Target: four helix bundle protein from Paracoccaceae

Target sequence: MLDLKSQLSQLKRPKLLVRAASLGQKDYRRKVHLNRVLGGNVPAKASAILIQLCDLENHQNSLRKTRDAAYSAARHVEILIALIAESQRFANHSG

Starting minibinder sequence: SRRRRRRAIRAGKRRGKKFLKKLKRKLKKAKSEEEKKHIINYDTATFSAALRDGLGLTDEELKKLLIELAKKLDNPVERRFLREFIRENFGPID

A model of the two together, with the target as the first chain:
């Protein structure tokens, strides 16, 4: 199965956005970052975390494509950082 | 077209001043050159993405803006790191 980095690359997100998310992996602190991104309502199940992160990422990407004033590249990068990290964590445990 | 581009460049310069101020604050707190390089790479990538999507700047316009911002970093090591980022992501600098 393709890893999430490969999936994000194939989803044609802008290269600078992907680069920022990749660079941000070094600073990822799971508990703090998930609370900030998910608003303090972090699900217990890894699959639920991934579903919520995917929904948030798709929403931000839609705001970006429509040039909506609510779009934030910084928030989009934070969501991508968490999504990549949690997808790798999930893949390692889903065996 | 030319008027719209000039407007976007002016807005980019304004956002660049704010970005540089925040970047300098983070660099003052950095404990090593490795940490400074990471801060510069991460923050500049995020800033560049925001400008591309928000203002529609071309690669060349964004490159020129980033070169000007690099000139305003007084620390030569920090300036070198930003110039390296520019070369890696936007091509050679003169």
């Amino acid at each position: 199965m393709l890893d999430l980095k490969s999936q994000l690359s194939q989803l044609k997100r802008p290269k600078l956005l992907v680069r920022a998310a990749s660079l941000g992996q070094k600073d990822y602190r799971r508990k703090v970052h998930l609370n900030r991104v998910l608003g303090g309502n972090v699900p217990a199940k890894a699959s639920a975390i991934l579903i919520q992160l995917c929904d948030l990422e798709n929403h931000q990407n839609s705001l970006r494509k429509t040039r909506d004033a609510a779009y934030s590249a910084a928030r989009h990068v934070e969501i991508l950082i968490a999504l990549i990290a949690e997808s790798q964590r999930f893949a390692n445990h889903s065996g | 077209s030319r008027r719209r581009r000039r407007r976007a460049i002016r807005a980019g310069k304004r956002r660049g001043k704010k970005f540089l101020k925040k970047l300098k604050r983070k660099l003052k707190k950095a404990k090593s050159e490795e940490e400074k390089k990471h801060i510069i790479n991460y923050d500049t990538a995020t800033f560049s993405a925001a400008l591309r999507d928000g203002l529609g700047l071309t690669d060349e316009e964004l490159k020129k803006l980033l070169i000007e911002l690099a000139k305003k970093l007084d620390n030569p090591v920090e300036r070198r790191f930003l110039r390296e980022f520019i070369r890696e992501n936007f091509g050679p600098i003169d």

All structures and shifts in binding described here come from computation, not experiment.

## Variant 1

The starting design is the first template, the best binder so far. Its A45 rests against target A20, and its D53 against target R64. Can A45→I with D53→Q be regarded as beneficial for engaging the target?

Prediction: No, the pair is highly detrimental, leaving no reliable binding pose. Isoleucine may crowd target A20, though either change could be responsible.

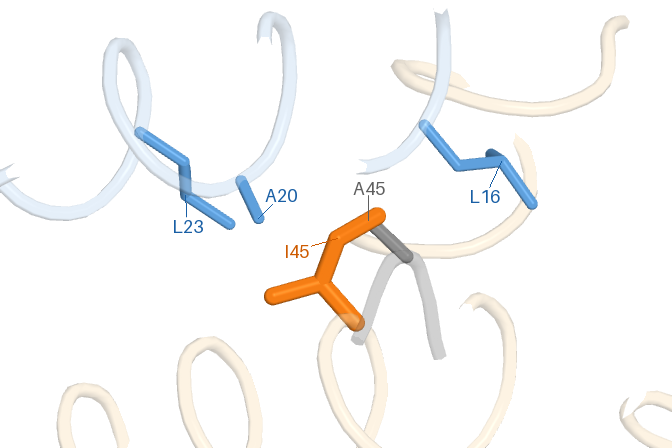
A45→I, with the old side chain gray, the new one orange, and target L16, A20 and L23 blue. Throughout, dashed lines are the polar contacts of just the one model drawn; the text follows the consensus of the predictions, so the two can differ.

## Variant 2

Binder Y42 lies against target A20, L23, G24, V77 and I81, while A50 grazes target A73 and L62 grazes target L16. Would Y42→W, A50→V and L62→I make the binder better?

Prediction: Probably not; it looks much worse and has no clear placement. Tryptophan may be too bulky for the tyrosine's site, but its effect is not isolated.

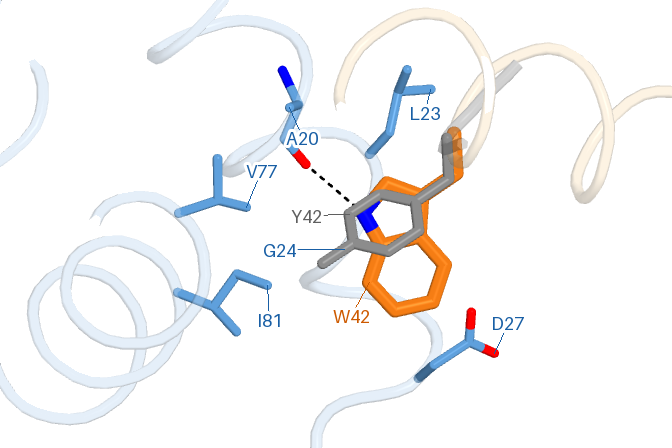
Y42→W among target A20, L23, G24, V77 and I81.

## Variant 3

Binder S48 contacts target L16, and binder E88 forms a salt bridge with target R19. True or false: the S48→T, E88→K variant would outperform the template.

Prediction: False, it would underperform badly, with no convincing complex. Lysine probably turns attraction to target R19 into repulsion, and the branched threonine may also contribute.

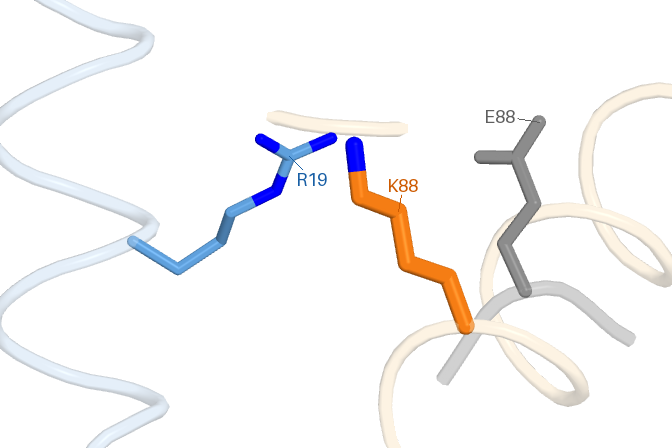
E88→K with target R19.

## Variant 4

Binder N89 only brushes target L16 and R19. Can N89→I be regarded as beneficial?

Prediction: No, it is detrimental. I89 settles against target R19 and L23, and binder R52 against target L16, but binder Y42 loses its contact with L23. The new packing may come at the tyrosine's expense.

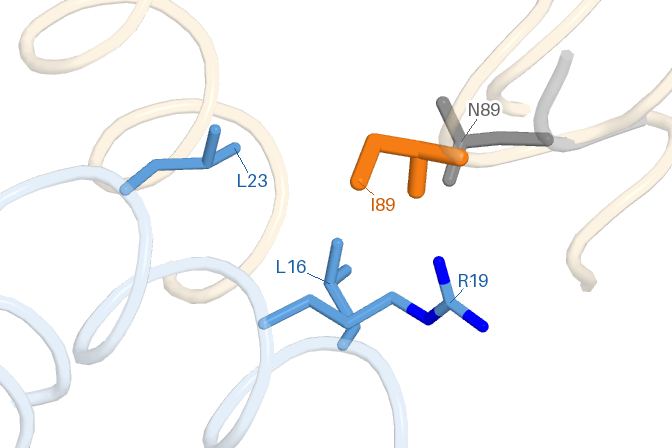
N89→I with target L16, R19 and L23.

## Variant 5

Binder Y42 covers the hydrophobic patch around target A20, a residue that binder A45 also touches. Would Y42→N with A45→I improve the binder?

Prediction: Probably not; it looks far worse, and no dependable pose emerges. Asparagine likely cannot replace the ring's broad packing, and isoleucine may not fit.

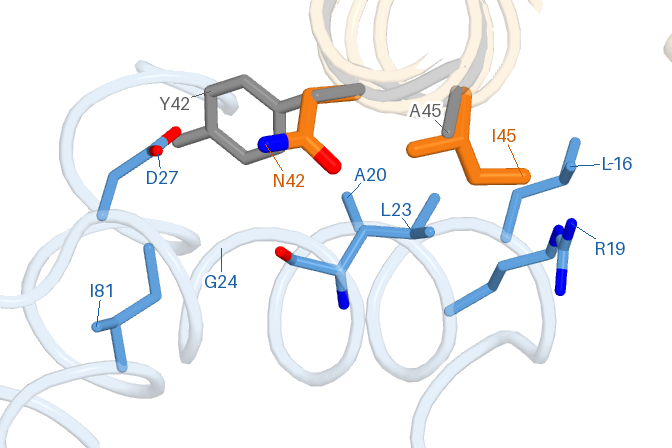
Y42→N and A45→I laid onto the template's pose, with target A20, L23, G24 and I81.

## Variant 6

Binder D53 leans on target R64. True or false: the D53→S variant would bind better than the template.

Prediction: True, it would outperform it, and it becomes the template. S53 contacts target Y71 instead. A small, neutral side chain seems to suit this spot better than an acid, despite the nearby arginine.

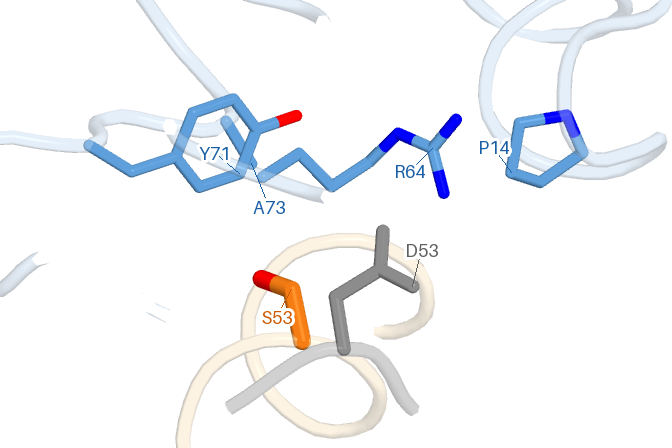
D53→S with target P14, R64, Y71 and A73.

## Variant 7

Binder S53 sits against target Y71, while binder R15 makes no lasting target contact. Can R15→K with S53→N be considered beneficial?

Prediction: No, the pair is detrimental. N53 touches target R64 and Y71, K15 stays unengaged, and binder F90 loses target L16. The larger residue at 53 is the likelier cause, perhaps by shifting the binder.

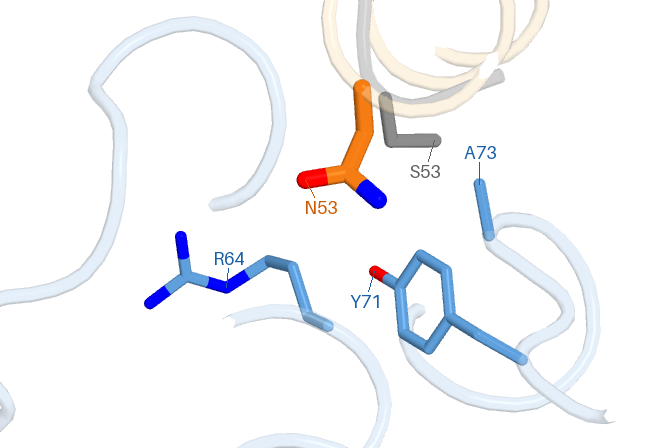
S53→N with target R64, Y71 and A73.

## Variant 8

Would S53→R, replacing the serine beside target Y71, make the binder better?

Prediction: Probably not; it looks much worse and cannot be placed reliably. A long, positive side chain may be both cramped here and repelled by target R64.

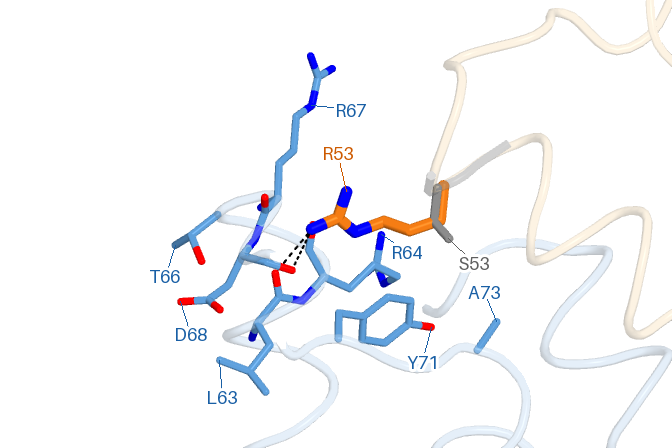
S53→R with target R64, R67, D68 and Y71.

## Variant 9

Binder Y42 and A45 meet at target A20, and binder L62 skims target L16. True or false: the Y42→N, A45→K, L62→E variant would outperform the template.

Prediction: False, it would fall far short, with no credible pose. Removing the ring while putting charges at two nonpolar positions plausibly spoils the hydrophobic fit.

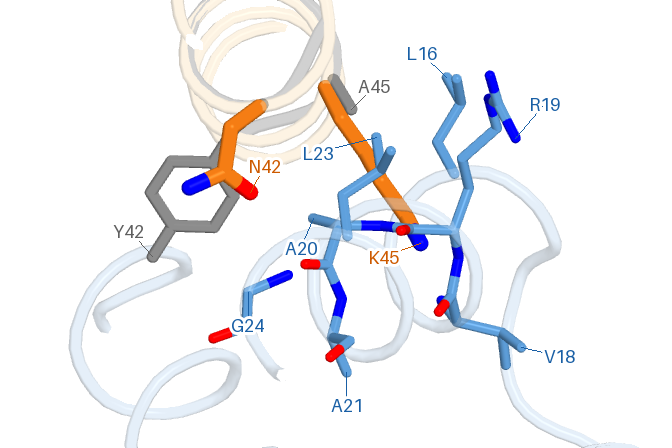
Y42→N and A45→K laid onto the template's pose, with target L16, R19, A20 and L23.

## Variant 10

Binder A45 touches target A20, A49 touches target L16 and L17, and L62 just reaches target L16. Can A45→Q, A49→Y and L62→F be regarded as beneficial?

Prediction: No, they are strongly detrimental, and the binding mode becomes uncertain. All three add bulk, which may hold the helices apart.

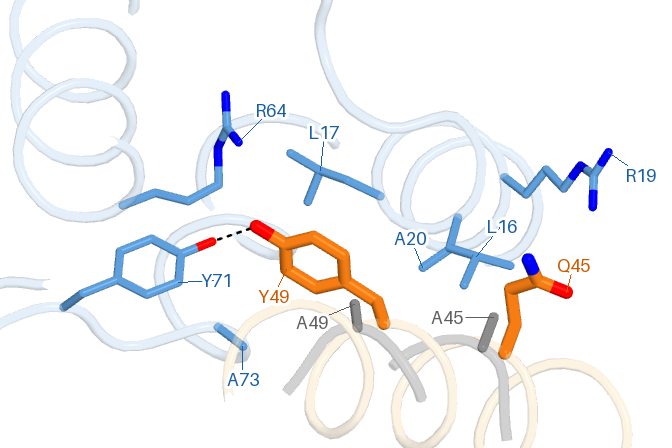
A49→Y and A45→Q with target L16, L17, A20 and A73.

## Variant 11

Binder H38 contacts target K26 and D27, hydrogen bonding to the latter. Binder T46 lightly touches target A20, A74 and V77, as R52 does target L16. Would H38→T, T46→N and R52→M make the binder better?

Prediction: Probably not; it looks far worse, without a trustworthy pose. Polar N46 may suit its nonpolar surroundings poorly, but the three effects cannot be separated.

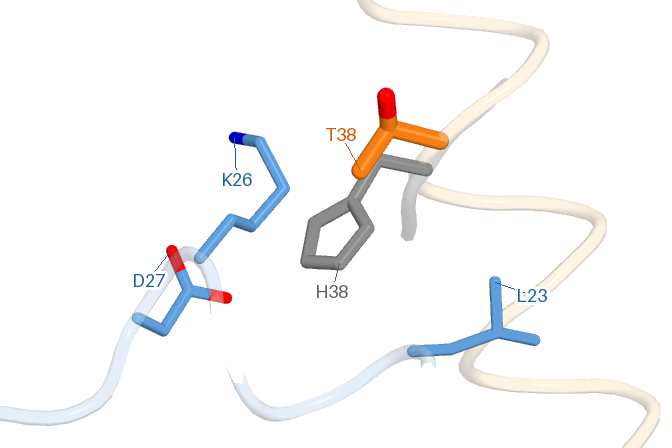
H38→T with target L23, K26 and D27.

## Variant 12

Binder N41 contacts target L23, A49 contacts target L16 and L17, and G54 has no stable partner. True or false: the N41→G, A49→Q, G54→N variant would outperform the template.

Prediction: True, it would, and all three changes carry forward. Q49 spans target P14, L17 and A73, and N54 hydrogen bonds to the backbone of target Y71. Binder N89 gains target L16, while G41 only grazes target L23. The added reach toward the target's loops may explain the gain.

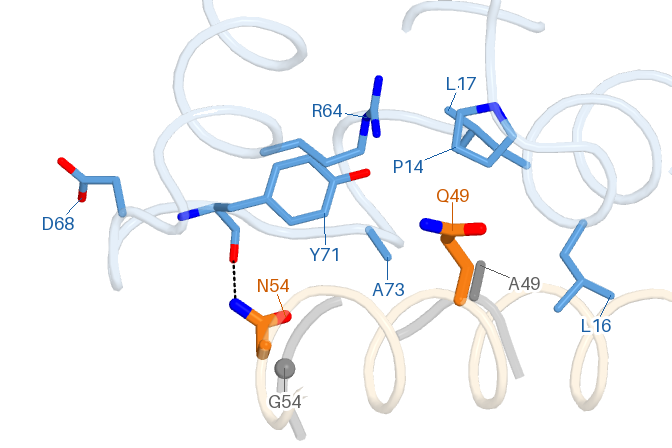
A49→Q and G54→N with target P14, L17, Y71 and A73.

## Variant 13

Binder A45 rests on target A20, and N89 now on target L16. Can A45→T with N89→Y be regarded as beneficial?

Prediction: No, the pair is severely detrimental and yields no well-defined complex. Even threonine may be too large at 45, although the tyrosine could also interfere.

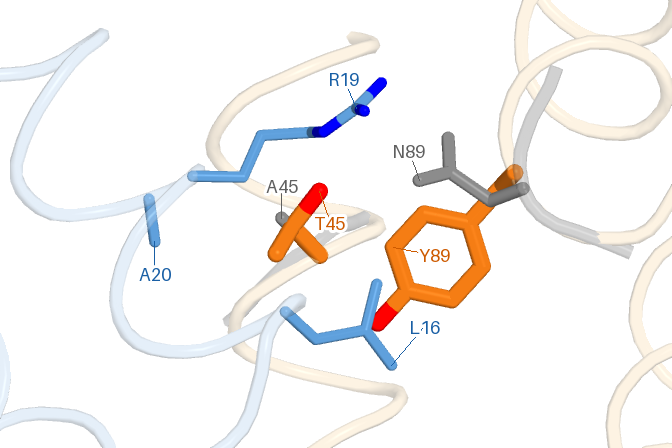
N89→Y and A45→T laid onto the template's pose, with target L16, R19 and A20.

## Variant 14

Binder Y42 still spans target A20, L23, G24, V77 and I81, and T46 contacts target A74. Would Y42→V with T46→V improve the binder?

Prediction: Probably not; it looks much worse. V46 reaches target A73, A74 and V77, but V42 keeps only target L23. Losing the ring probably outweighs the extra packing at 46.

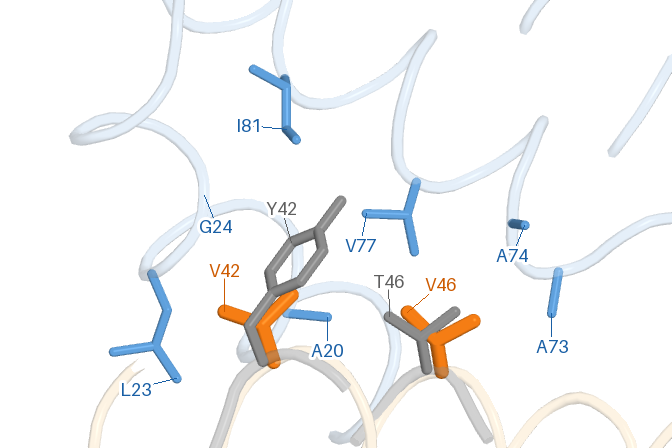
Y42→V and T46→V with target L23, A73, A74, V77 and I81.

## Variant 15

Binder H38 touches target L23, K26 and D27, with a hydrogen bond to D27, and T46 touches target A74. True or false: the H38→N, T46→I variant would outperform the template.

Prediction: True, it would, and it becomes the template. I46 nestles against target A73, A74 and V77, and binder A45 gains target L16. N38 only brushes target L23 and K26, so hydrophobic packing at 46 is the likelier source of the gain, though neither change is tried alone.

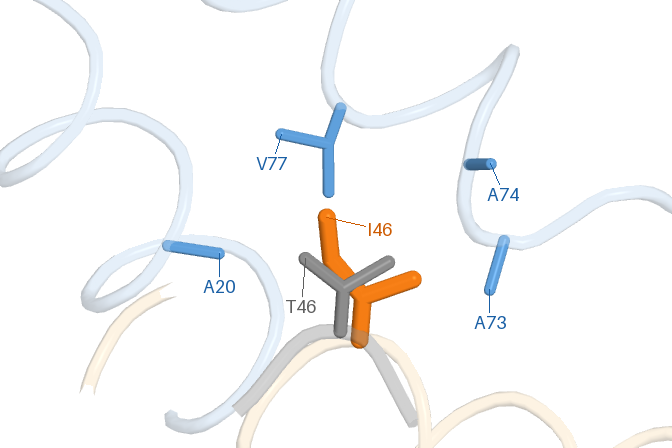
T46→I with target A20, A73, A74 and V77.

## Variant 16

Binder Y42 covers its usual hydrophobic patch, A45 meets target L16 and A20, and G56 lies in a binder loop without steady target contact. Can Y42→L, A45→L and G56→S be regarded as beneficial?

Prediction: No, they are highly detrimental, leaving the pose unresolved. Leucine may be a poor substitute for the flat ring at 42 and too big at 45.

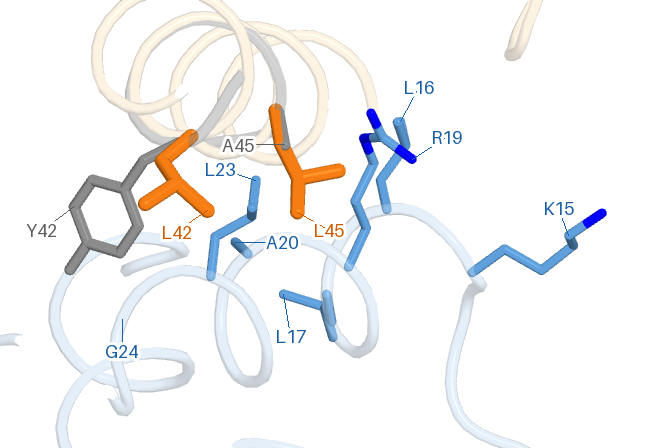
Y42→L and A45→L laid onto the template's pose, with target L16, A20, L23 and G24.

## What does this target want from a binder?

The best design is variant 15, predicted to bind far better than the start and modelled with a confident interface. It carries H38→N, N41→G, T46→I, A49→Q, D53→S and G54→N.

Final sequence: SRRRRRRAIRAGKRRGKKFLKKLKRKLKKAKSEEEKKNIIGYDTAIFSQALRSNLGLTDEELKKLLIELAKKLDNPVERRFLREFIRENFGPID

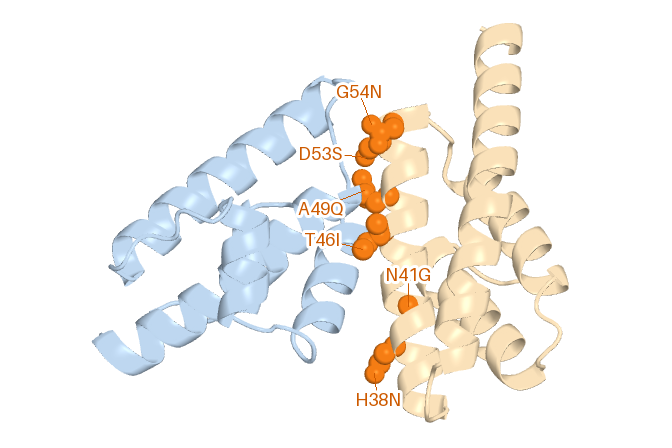
The final complex, with the target pale blue, the binder pale orange and side chains that differ from the start as orange spheres.

The predictions favor an interface carried by the binder's second helix: tyrosine at 42 across target A20, L23, G24, V77 and I81, a small alanine at 45 against target L16 and A20, and hydrophobic isoleucine at 46 against target A73, A74 and V77. Toward the target's loops they favor neutral polar residues, with Q49 reaching target P14, a small S53 beside target Y71, and N54 bonding to that tyrosine's backbone. From the fourth helix, acidic E88 pairs with target R19, and N89 touches target L16.

They disfavor replacing binder Y42, enlarging A45 or reversing the charge at 88, although these changes are only seen alongside others. Arginine at 53 and isoleucine at 89 are each predicted to weaken binding on their own.